The target is a winged helix-turn-helix domain-containing protein from Archaea: MGTDRDRVWAGVLRVSNEQAGFSIEEISRVCEELFGEDAPSRDTIDDTVATMIEWNVLESFGFNGGVTYYIRNDEDINP
The starting binder is a nanobody, its residues numbered sequentially from the first one shown: QVQLQESGGGLVQPGGSLTLSCAASGYTDSIGIMGWFRQAPGKENEGVAAINVGRGLTTYADSVKGRFTISRDNAKDTVYLRMNSLKPEDTAIYYCASKGRGNRGSFDFQYWGQGTQVTVSS

Backbone model:
């Protein structure tokens, strides 16, 4: 199903092809560019990113001004 | 367990260039991300550039995009920061830092060098 979580994932893939580390705000901006009024809410982005961290698809780190940044792990998803 | 040693800092005029180096030693196989941070007088430490060891993807602060380039020599466990078009605002102590792999309590950069001073002034 083309859900809001699928849209978050699409945003993550887009931003991660452009830069190694990215923030929630950057995911949100890319989602708005891709989906306009159908862009997922901030709460959905936060929840989906949390799931991606839990599944080790994303790794988080601090980089700038206390902002949490994320980096996508290898495309071969580790168990 | 990881030691980081910066070099290459100095005094340069506005518009000039410098390249910083950071050599890693010790448990370098544990490194997942290496990066550069800077701290100007009276300011908080800020991230400048980072490189993911596995994929080699890079991240830059907006203030340095297009002017600074981070790169890594995989064979030497060394990271470089090539700084072009330097401005007085780039004056700071620059620190090399490294972060381990994965989400196991390694959110923050764990290992830091002692810093190298970069001064951009006429």
């Amino acid at each position: 199903m083309g859900t809001d979580r699928d849209r978050v994932w699409a945003g993550v893939l887009r931003v991660s092809n452009e830069q190694a580390g990215f923030s929630i705000e950057e995911i949100s901006r890319v989602c708005e560019e891709l989906f306009g009024e159908d862009a997922p809410s901030r709460d959905t982005i936060d929840d989906t990113v949390a799931t991606m961290i839990e599944w080790n698809v994303l790794e988080s780190f601090g980089f700038n001004g206390g902002v949490t940044y994320y980096i996508r792990n290898d495309e071969d998803i580790n168990p | 367990q990881v030691q980081l040693q910066e070099s290459g800092g100095g005094l340069v005029q506005p518009g000039g260039s410098l390249t910083l180096s950071c050599a890693a030693s010790g448990y370098t196989d544990s490194i997942g991300i290496m990066g550069w941070f800077r701290q100007a007088p009276g300011k908080e430490n800020e991230g400048v550039a980072a490189i993911n060891v596995g994929r080699g993807l890079t991240t830059y602060a907006d203030s340095v995009k297009g002017r600074f380039t981070i790169s890594r020599d995989n064979a030497k466990d060394t990271v470089y920061l090539r700084m072009n078009s330097l401005k007085p605002e780039d004056t700071a102590i620059y620190y090399c830092a490294s972060k381990g792999r994965g989400n196991r309590g390694s959110f923050d950069f764990q290992y830091w060098g002692q810093g190298t001073q970069v001064t951009v002034s006429s």
Every structure and every effect on binding described here comes from a computational model's judgement of the interface; nothing has been measured.

Q: The first candidate carries the mutation G102H, in CDR3 of the binder. The model cannot place the parent sequence on the target with any confidence, so what Gly102 touches is unknown. What happens when a residue with no side chain becomes a ring that can hydrogen-bond?

A: Predicted binding is unchanged, and the parent sequence stays as it is. His102 has no trustworthy placement either, so the contacts offer no explanation.

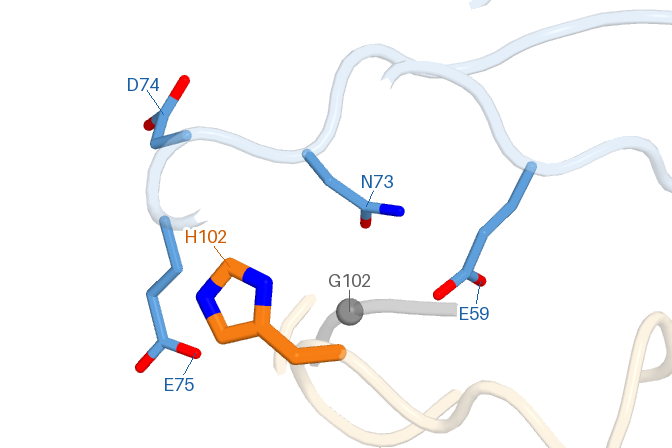
Close-up of G102H, with the old side chain in gray, the new one in orange and target residues Glu59, Asn73, Asp74 and Glu75 in blue; the old binder is laid onto the new pose. Only one of the repeated predictions is pictured each time, with dashes for its possible hydrogen bonds; only those that persist from model to model count as bonds in the text.

Q: The next candidate tests N52V in CDR2. Asn52 is polar and Val52 is hydrophobic, and the contacts of Asn52 are still unresolved. Does the switch in polarity matter?

A: The mutation is predicted to be tolerated, no better and no worse than Asn52, which remains in the parent sequence. With the pose still uncertain, it cannot be said what Val52 meets on the target.

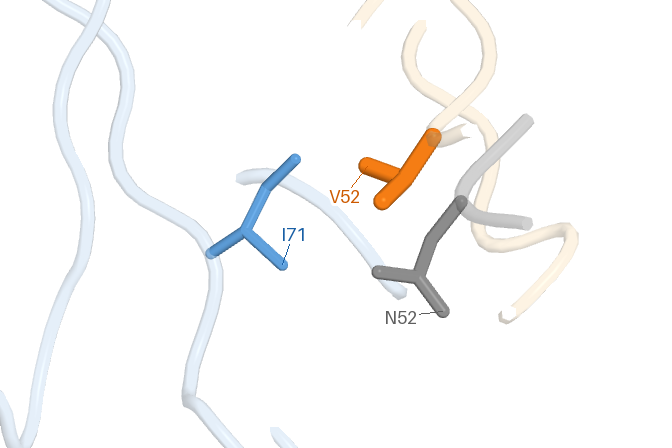
Close-up of N52V, with target residue Ile71 drawn.

Q: T58S, also in CDR2, trims one methyl group and keeps the hydroxyl. No reliable contact can be assigned to Thr58. How does this candidate compare?

A: It is expected to bind about as well as the parent sequence, which is kept. The change is small and conserves polarity, which probably explains why so little happens, though the unsettled pose prevents a check.

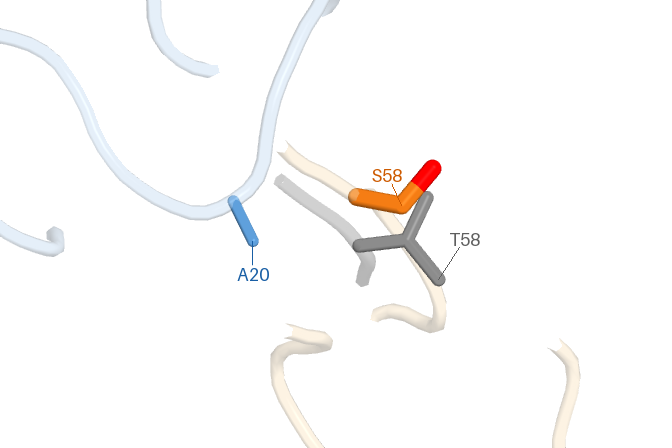
Close-up of T58S, with target residue Ala20 drawn.

Q: In CDR3, R101H replaces a long, positively charged side chain with a shorter ring that is mostly neutral at physiological pH. The model gives no dependable partner for Arg101. Is the charge missed?

A: Not detectably: predicted binding is unchanged, and Arg101 stays. His101 is no more clearly placed, so this result cannot show whether the charge has a partner.

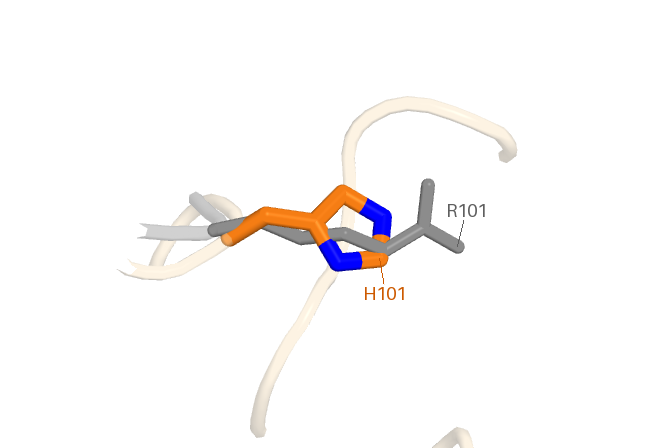
Close-up of R101H, with the old binder laid onto the new pose; no target residue is close enough to be drawn.

Q: L57V shortens a hydrophobic side chain in CDR2. What Leu57 rests against is not yet known. Does the shorter version do as well?

A: Yes, as far as the model can tell. The mutation is predicted to be tolerated, and the parent sequence keeps Leu57. Both side chains are hydrophobic, which may be why the swap is neutral, but no settled contacts confirm it.

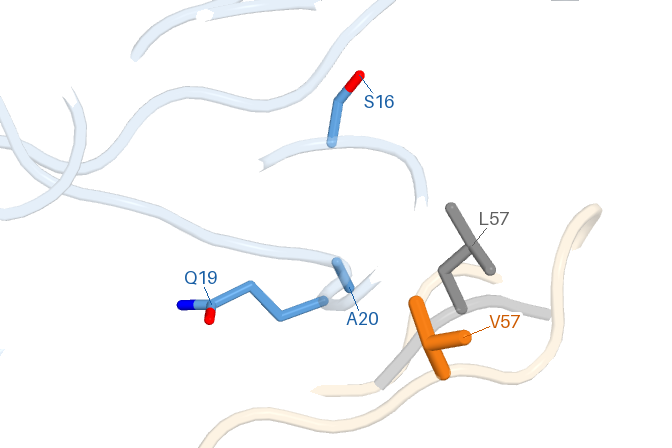
Close-up of L57V, with target residues Ser16, Gln19 and Ala20 drawn.

Q: Position 102 in CDR3 is tried again, this time as G102L. Glycine gives way to a bulky hydrophobic side chain, and the surroundings of Gly102 remain unclear. What does the model make of it?

A: This candidate is expected to be a weaker binder, so Gly102 is retained. His102 is also much larger than glycine and was neutral, so size alone is a poor explanation; the greasy character of leucine may be what fits badly. Without a confident pose, that is only a guess.

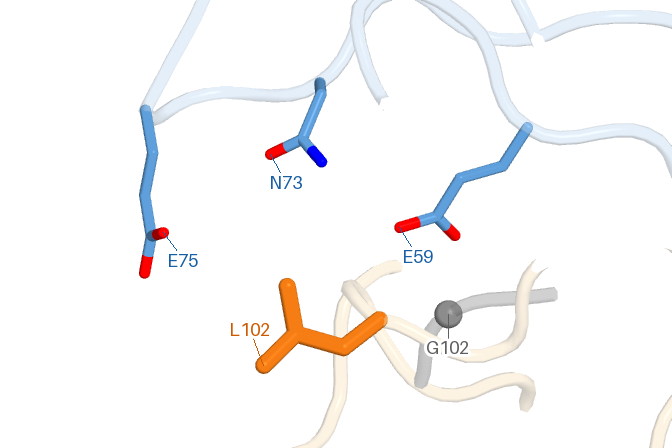
Close-up of G102L, with target residues Glu59, Asn73 and Glu75 drawn.

Q: N103T, one residue along in CDR3, exchanges an amide for a smaller side chain with a hydroxyl. No contact of Asn103 can be relied on. Does the candidate gain or lose?

A: Neither; predicted binding is unchanged and Asn103 stays. Both residues are polar and uncharged, which is consistent with a neutral result, although Thr103 has no clear placement.

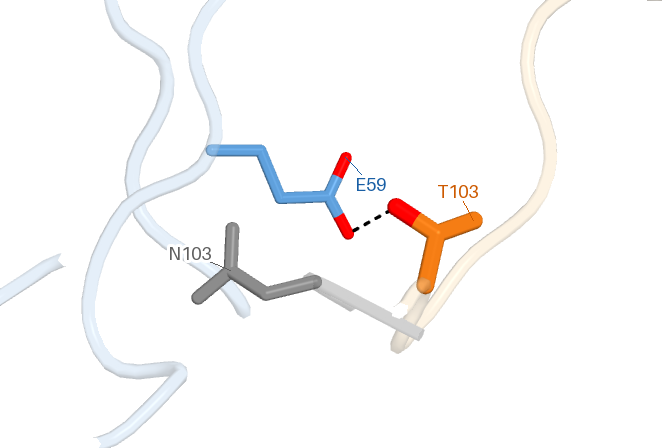
Close-up of N103T, with target residue Glu59 drawn and the old binder laid onto the new pose.

Q: T59Y puts a large aromatic ring in CDR2 where a small polar residue sits. The contacts of Thr59 are still undefined. Is the ring welcome?

A: The mutation is predicted to be damaging, and the parent sequence keeps Thr59. Tyrosine is much bulkier and more rigid, so crowding is a reasonable suspicion, but the model shows no reliable contact that would prove it.

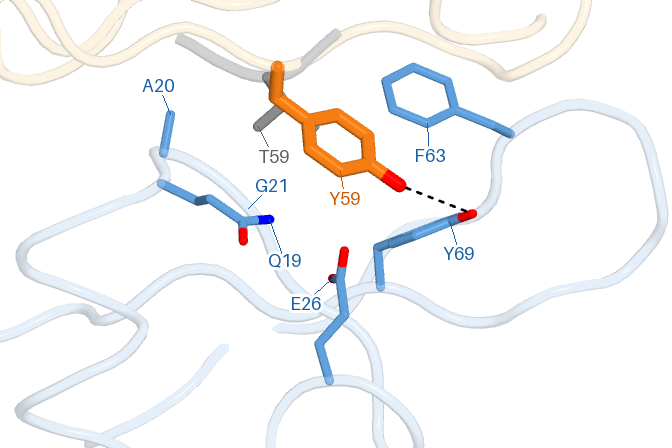
Close-up of T59Y, with target residues Gln19, Ala20, Gly21, Glu26, Phe63 and Tyr69 drawn.

Q: Position 103 in CDR3 returns as N103H, an aromatic ring in place of the amide. As before, Asn103 has no identified partner. How does histidine fare?

A: About as well as asparagine. The candidate is predicted to bind no differently, and the parent sequence is kept. Threonine and histidine have now both been neutral here, which hints that this position is not demanding, though no contact for His103 can be trusted.

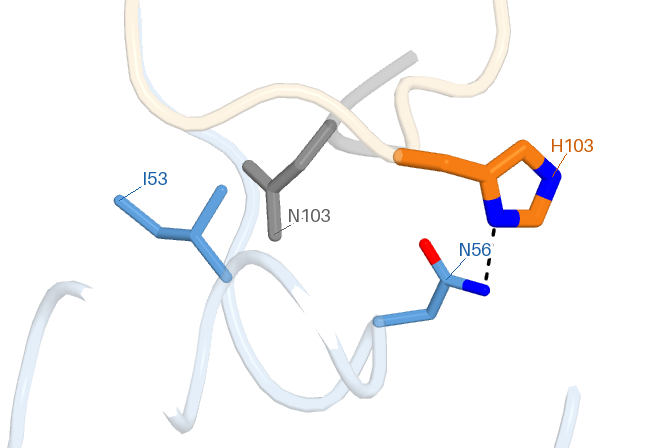
Close-up of N103H, with target residues Ile53 and Asn56 drawn and the old binder laid onto the new pose.

Q: G100F is a drastic change in CDR3, from no side chain to a large hydrophobic ring. Gly100 has no contacts that can be named. Does the ring find something to hold?

A: Nothing that shows. Predicted binding is unchanged and Gly100 remains. One possible reading is that the side chain points away from the target, but the pose is too uncertain to settle it.

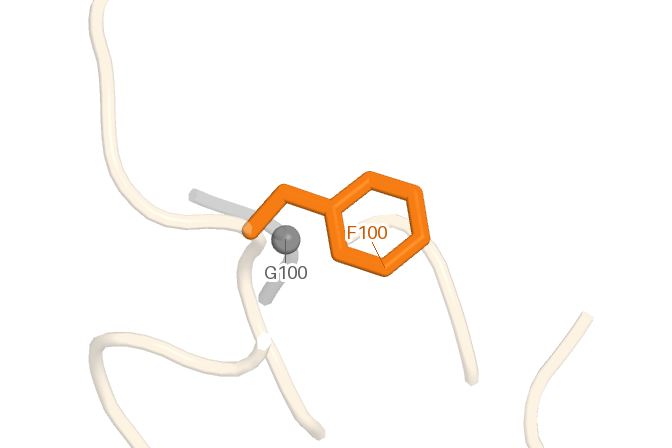
Close-up of G100F, with no target residue close enough to be drawn.

Q: In CDR1, I33L swaps one hydrophobic residue for another of the same size but different branching. The contacts of Ile33 are as uncertain as the rest. Can so small a change register?

A: It does: predicted binding is improved, and L33 is carried forward in the parent sequence. The model also now settles on a confident pose, in which Leu33 packs against Phe61 and Ile71, both on strands of the target. A hydrophobic side chain suits that patch; why leucine should beat isoleucine cannot be read from the contacts, since Ile33 has no reliable pose for comparison.

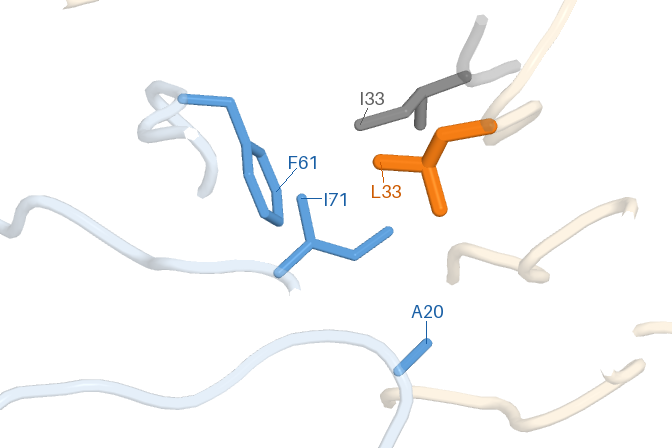
Close-up of I33L, with target residues Ala20, Phe61 and Ile71 drawn.

Q: R55Q removes a positive charge from CDR2. In the parent sequence, the side chain of Arg55 hydrogen-bonds to the backbone of the target's Ser16 and to Asn17, and forms a salt bridge with Asp74, but it also lies near Arg72, which has the same charge. What is the net effect of removing it?

A: The candidate is predicted to be neither stronger nor weaker, and Arg55 stays. Gln55 makes no lasting contact with the target. Perhaps the lost attractions are offset by relief from the repulsion of Arg72.

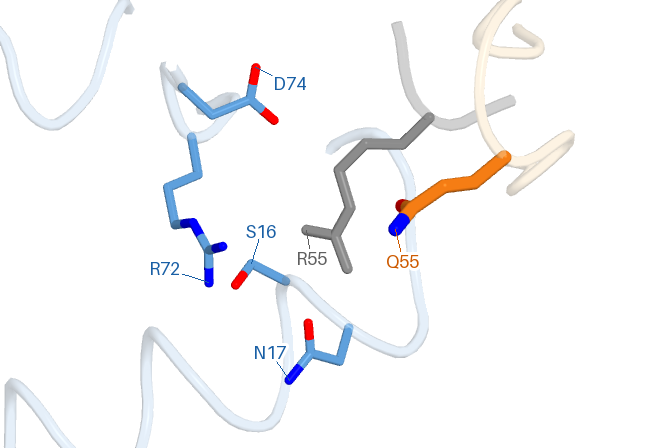
Close-up of R55Q, with target residues Ser16, Asn17, Arg72 and Asp74 drawn.

Q: F107N, in CDR3, replaces a large aromatic side chain with a small polar one. Phe107 makes only light contact with Glu59, Ser60 and Phe61 of the target. Is the ring worth keeping?

A: The model favors the change. The candidate is expected to be a stronger binder, and N107 joins the parent sequence. Asn107 forms a backbone-to-backbone hydrogen bond with Ser60. A small polar residue may simply suit this edge, beside Glu59 and Ser60, better than a large ring with little to pack on.

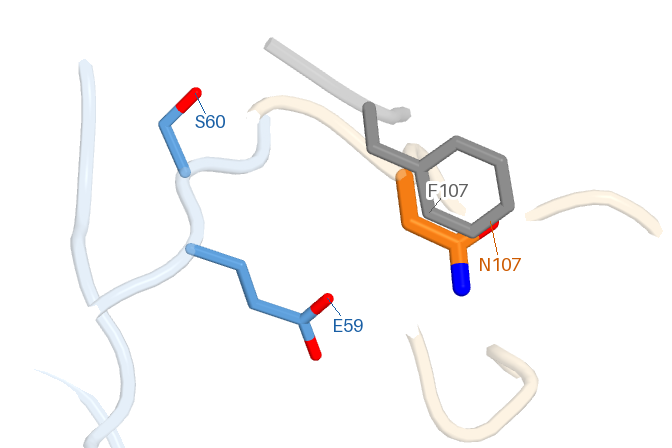
Close-up of F107N, with target residues Glu59 and Ser60 drawn.

Q: Position 52 in CDR2 comes up again, now as N52S, which puts a small hydroxyl in place of an amide. Asn52 only grazes the target's Ala20 and Ile71. How much can depend on it?

A: A great deal, according to the model: predicted binding is greatly improved, and S52 is carried forward. Yet Ser52 touches even less, with only slight contact to Ala20. The listed contacts do not explain so large a gain.

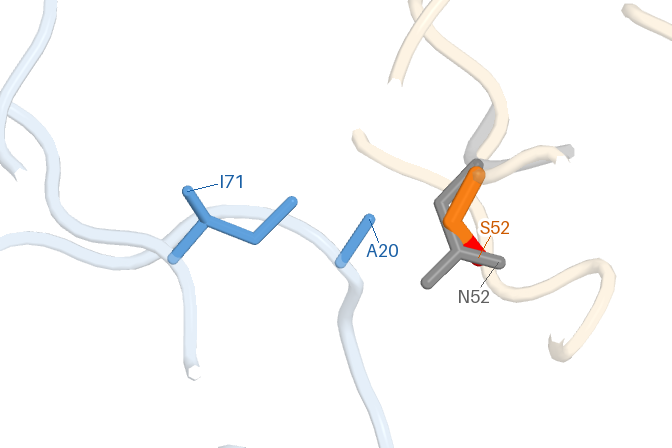
Close-up of N52S, with target residues Ala20 and Ile71 drawn.

Q: T59M returns to position 59 in CDR2. The side chain of Thr59 hydrogen-bonds to the backbone of the target's Gly21 and packs against Gly21, Phe63 and Tyr69. What does a longer, hydrophobic side chain do there?

A: The mutation is predicted to be advantageous, and M59 enters the parent sequence. Met59 gives up the hydrogen bond but keeps the packing on Gly21, Phe63 and Tyr69 and adds Phe61. The likely reason is that a long, flexible, hydrophobic side chain suits this aromatic surface, where the rigid ring of tyrosine, tried before the pose was settled, did not help.

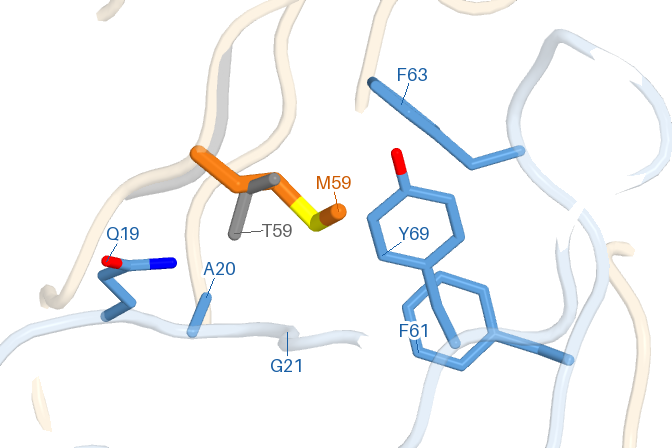
Close-up of T59M, with target residues Gln19, Ala20, Gly21, Phe61, Phe63 and Tyr69 drawn.

Q: N107T revisits CDR3 position 107, where Asn107 shares a backbone-to-backbone hydrogen bond with the target's Ser60. Can threonine stand in?

A: It can: predicted binding is unchanged, and the parent sequence keeps Asn107. Thr107 loses that hydrogen bond and makes only light contact with Ser60, Phe61 and Gly62. The bond may therefore count for less than having a modest polar residue here.

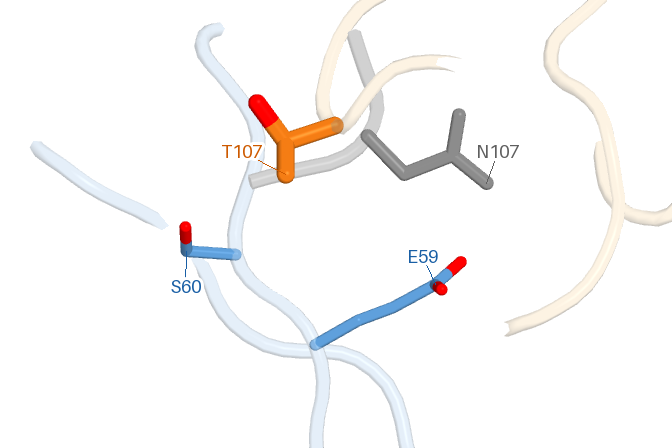
Close-up of N107T, with target residues Glu59 and Ser60 drawn.

Q: R104K, in CDR3, trades one positive charge for another. Arg104 has slight contact with the target's Glu54 and Asn56. Does the choice between them matter?

A: Apparently not. The mutation is predicted to be tolerated, and Arg104 stays. Lys104 gains a hydrogen bond from its backbone to Asn56, with no visible benefit. The conserved charge probably accounts for the neutral result.

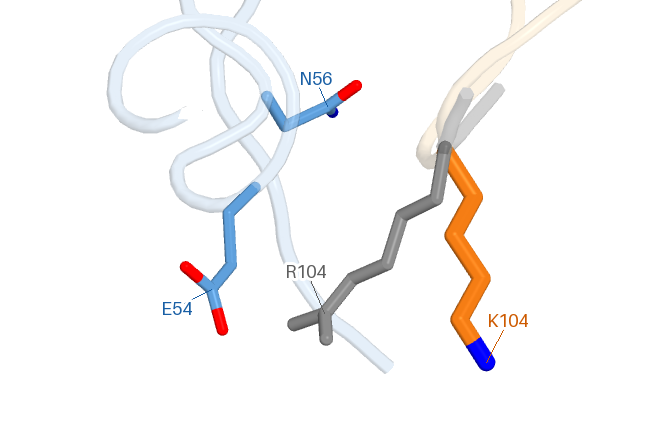
Close-up of R104K, with target residues Glu54 and Asn56 drawn.

Q: Which sequence ends up as the overall best, and how does it sit on the target?

A: It is the parent sequence carrying I33L, N52S, T59M and F107N. It is expected to be a far stronger binder than the starting nanobody, and its modelled pose is confident, though whether it really binds is unknown. The full sequence is: QVQLQESGGGLVQPGGSLTLSCAASGYTDSIGLMGWFRQAPGKENEGVAAISVGRGLTMYADSVKGRFTISRDNAKDTVYLRMNSLKPEDTAIYYCASKGRGNRGSNDFQYWGQGTQVTVSS

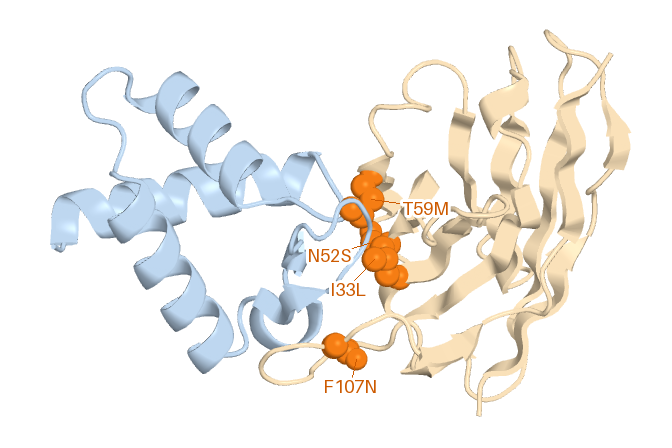
The whole final complex, with the target in pale blue, the binder in pale orange and the side chains that differ from the start shown as orange spheres.

Q: What, then, does this target want from a binder?

A: The predictions favor a hydrophobic core around the target's Phe61, Phe63, Tyr69 and Ile71. Leu33 and Met59 serve it, along with Phe37 and Phe109, which were never varied. At position 59, flexible methionine is preferred to threonine, while tyrosine is best avoided. Position 52 favors serine, for reasons the contacts leave open.

Around this core, charge and backbone pairing matter. Lys99 forms a salt bridge with Glu59, and Arg101 forms one with Glu75, so positive side chains look sensible there, although histidine at 101 was neutral before the pose was settled. Arg55 reaches Ser16, Asn17 and Asp74, but glutamine does equally well. At 104, either arginine or lysine serves. The backbones of Gly47, Thr58, Gly105 and Asn107 pair with the target, and the side chain of Asp108 hydrogen-bonds to the backbone of Gly62.

Two things are best avoided in CDR3: a large aromatic at 107, where asparagine and threonine are both preferred, and leucine at 102, where glycine and histidine are equally acceptable. The verdict on 102, like the others reached before a confident pose appeared, deserves extra caution.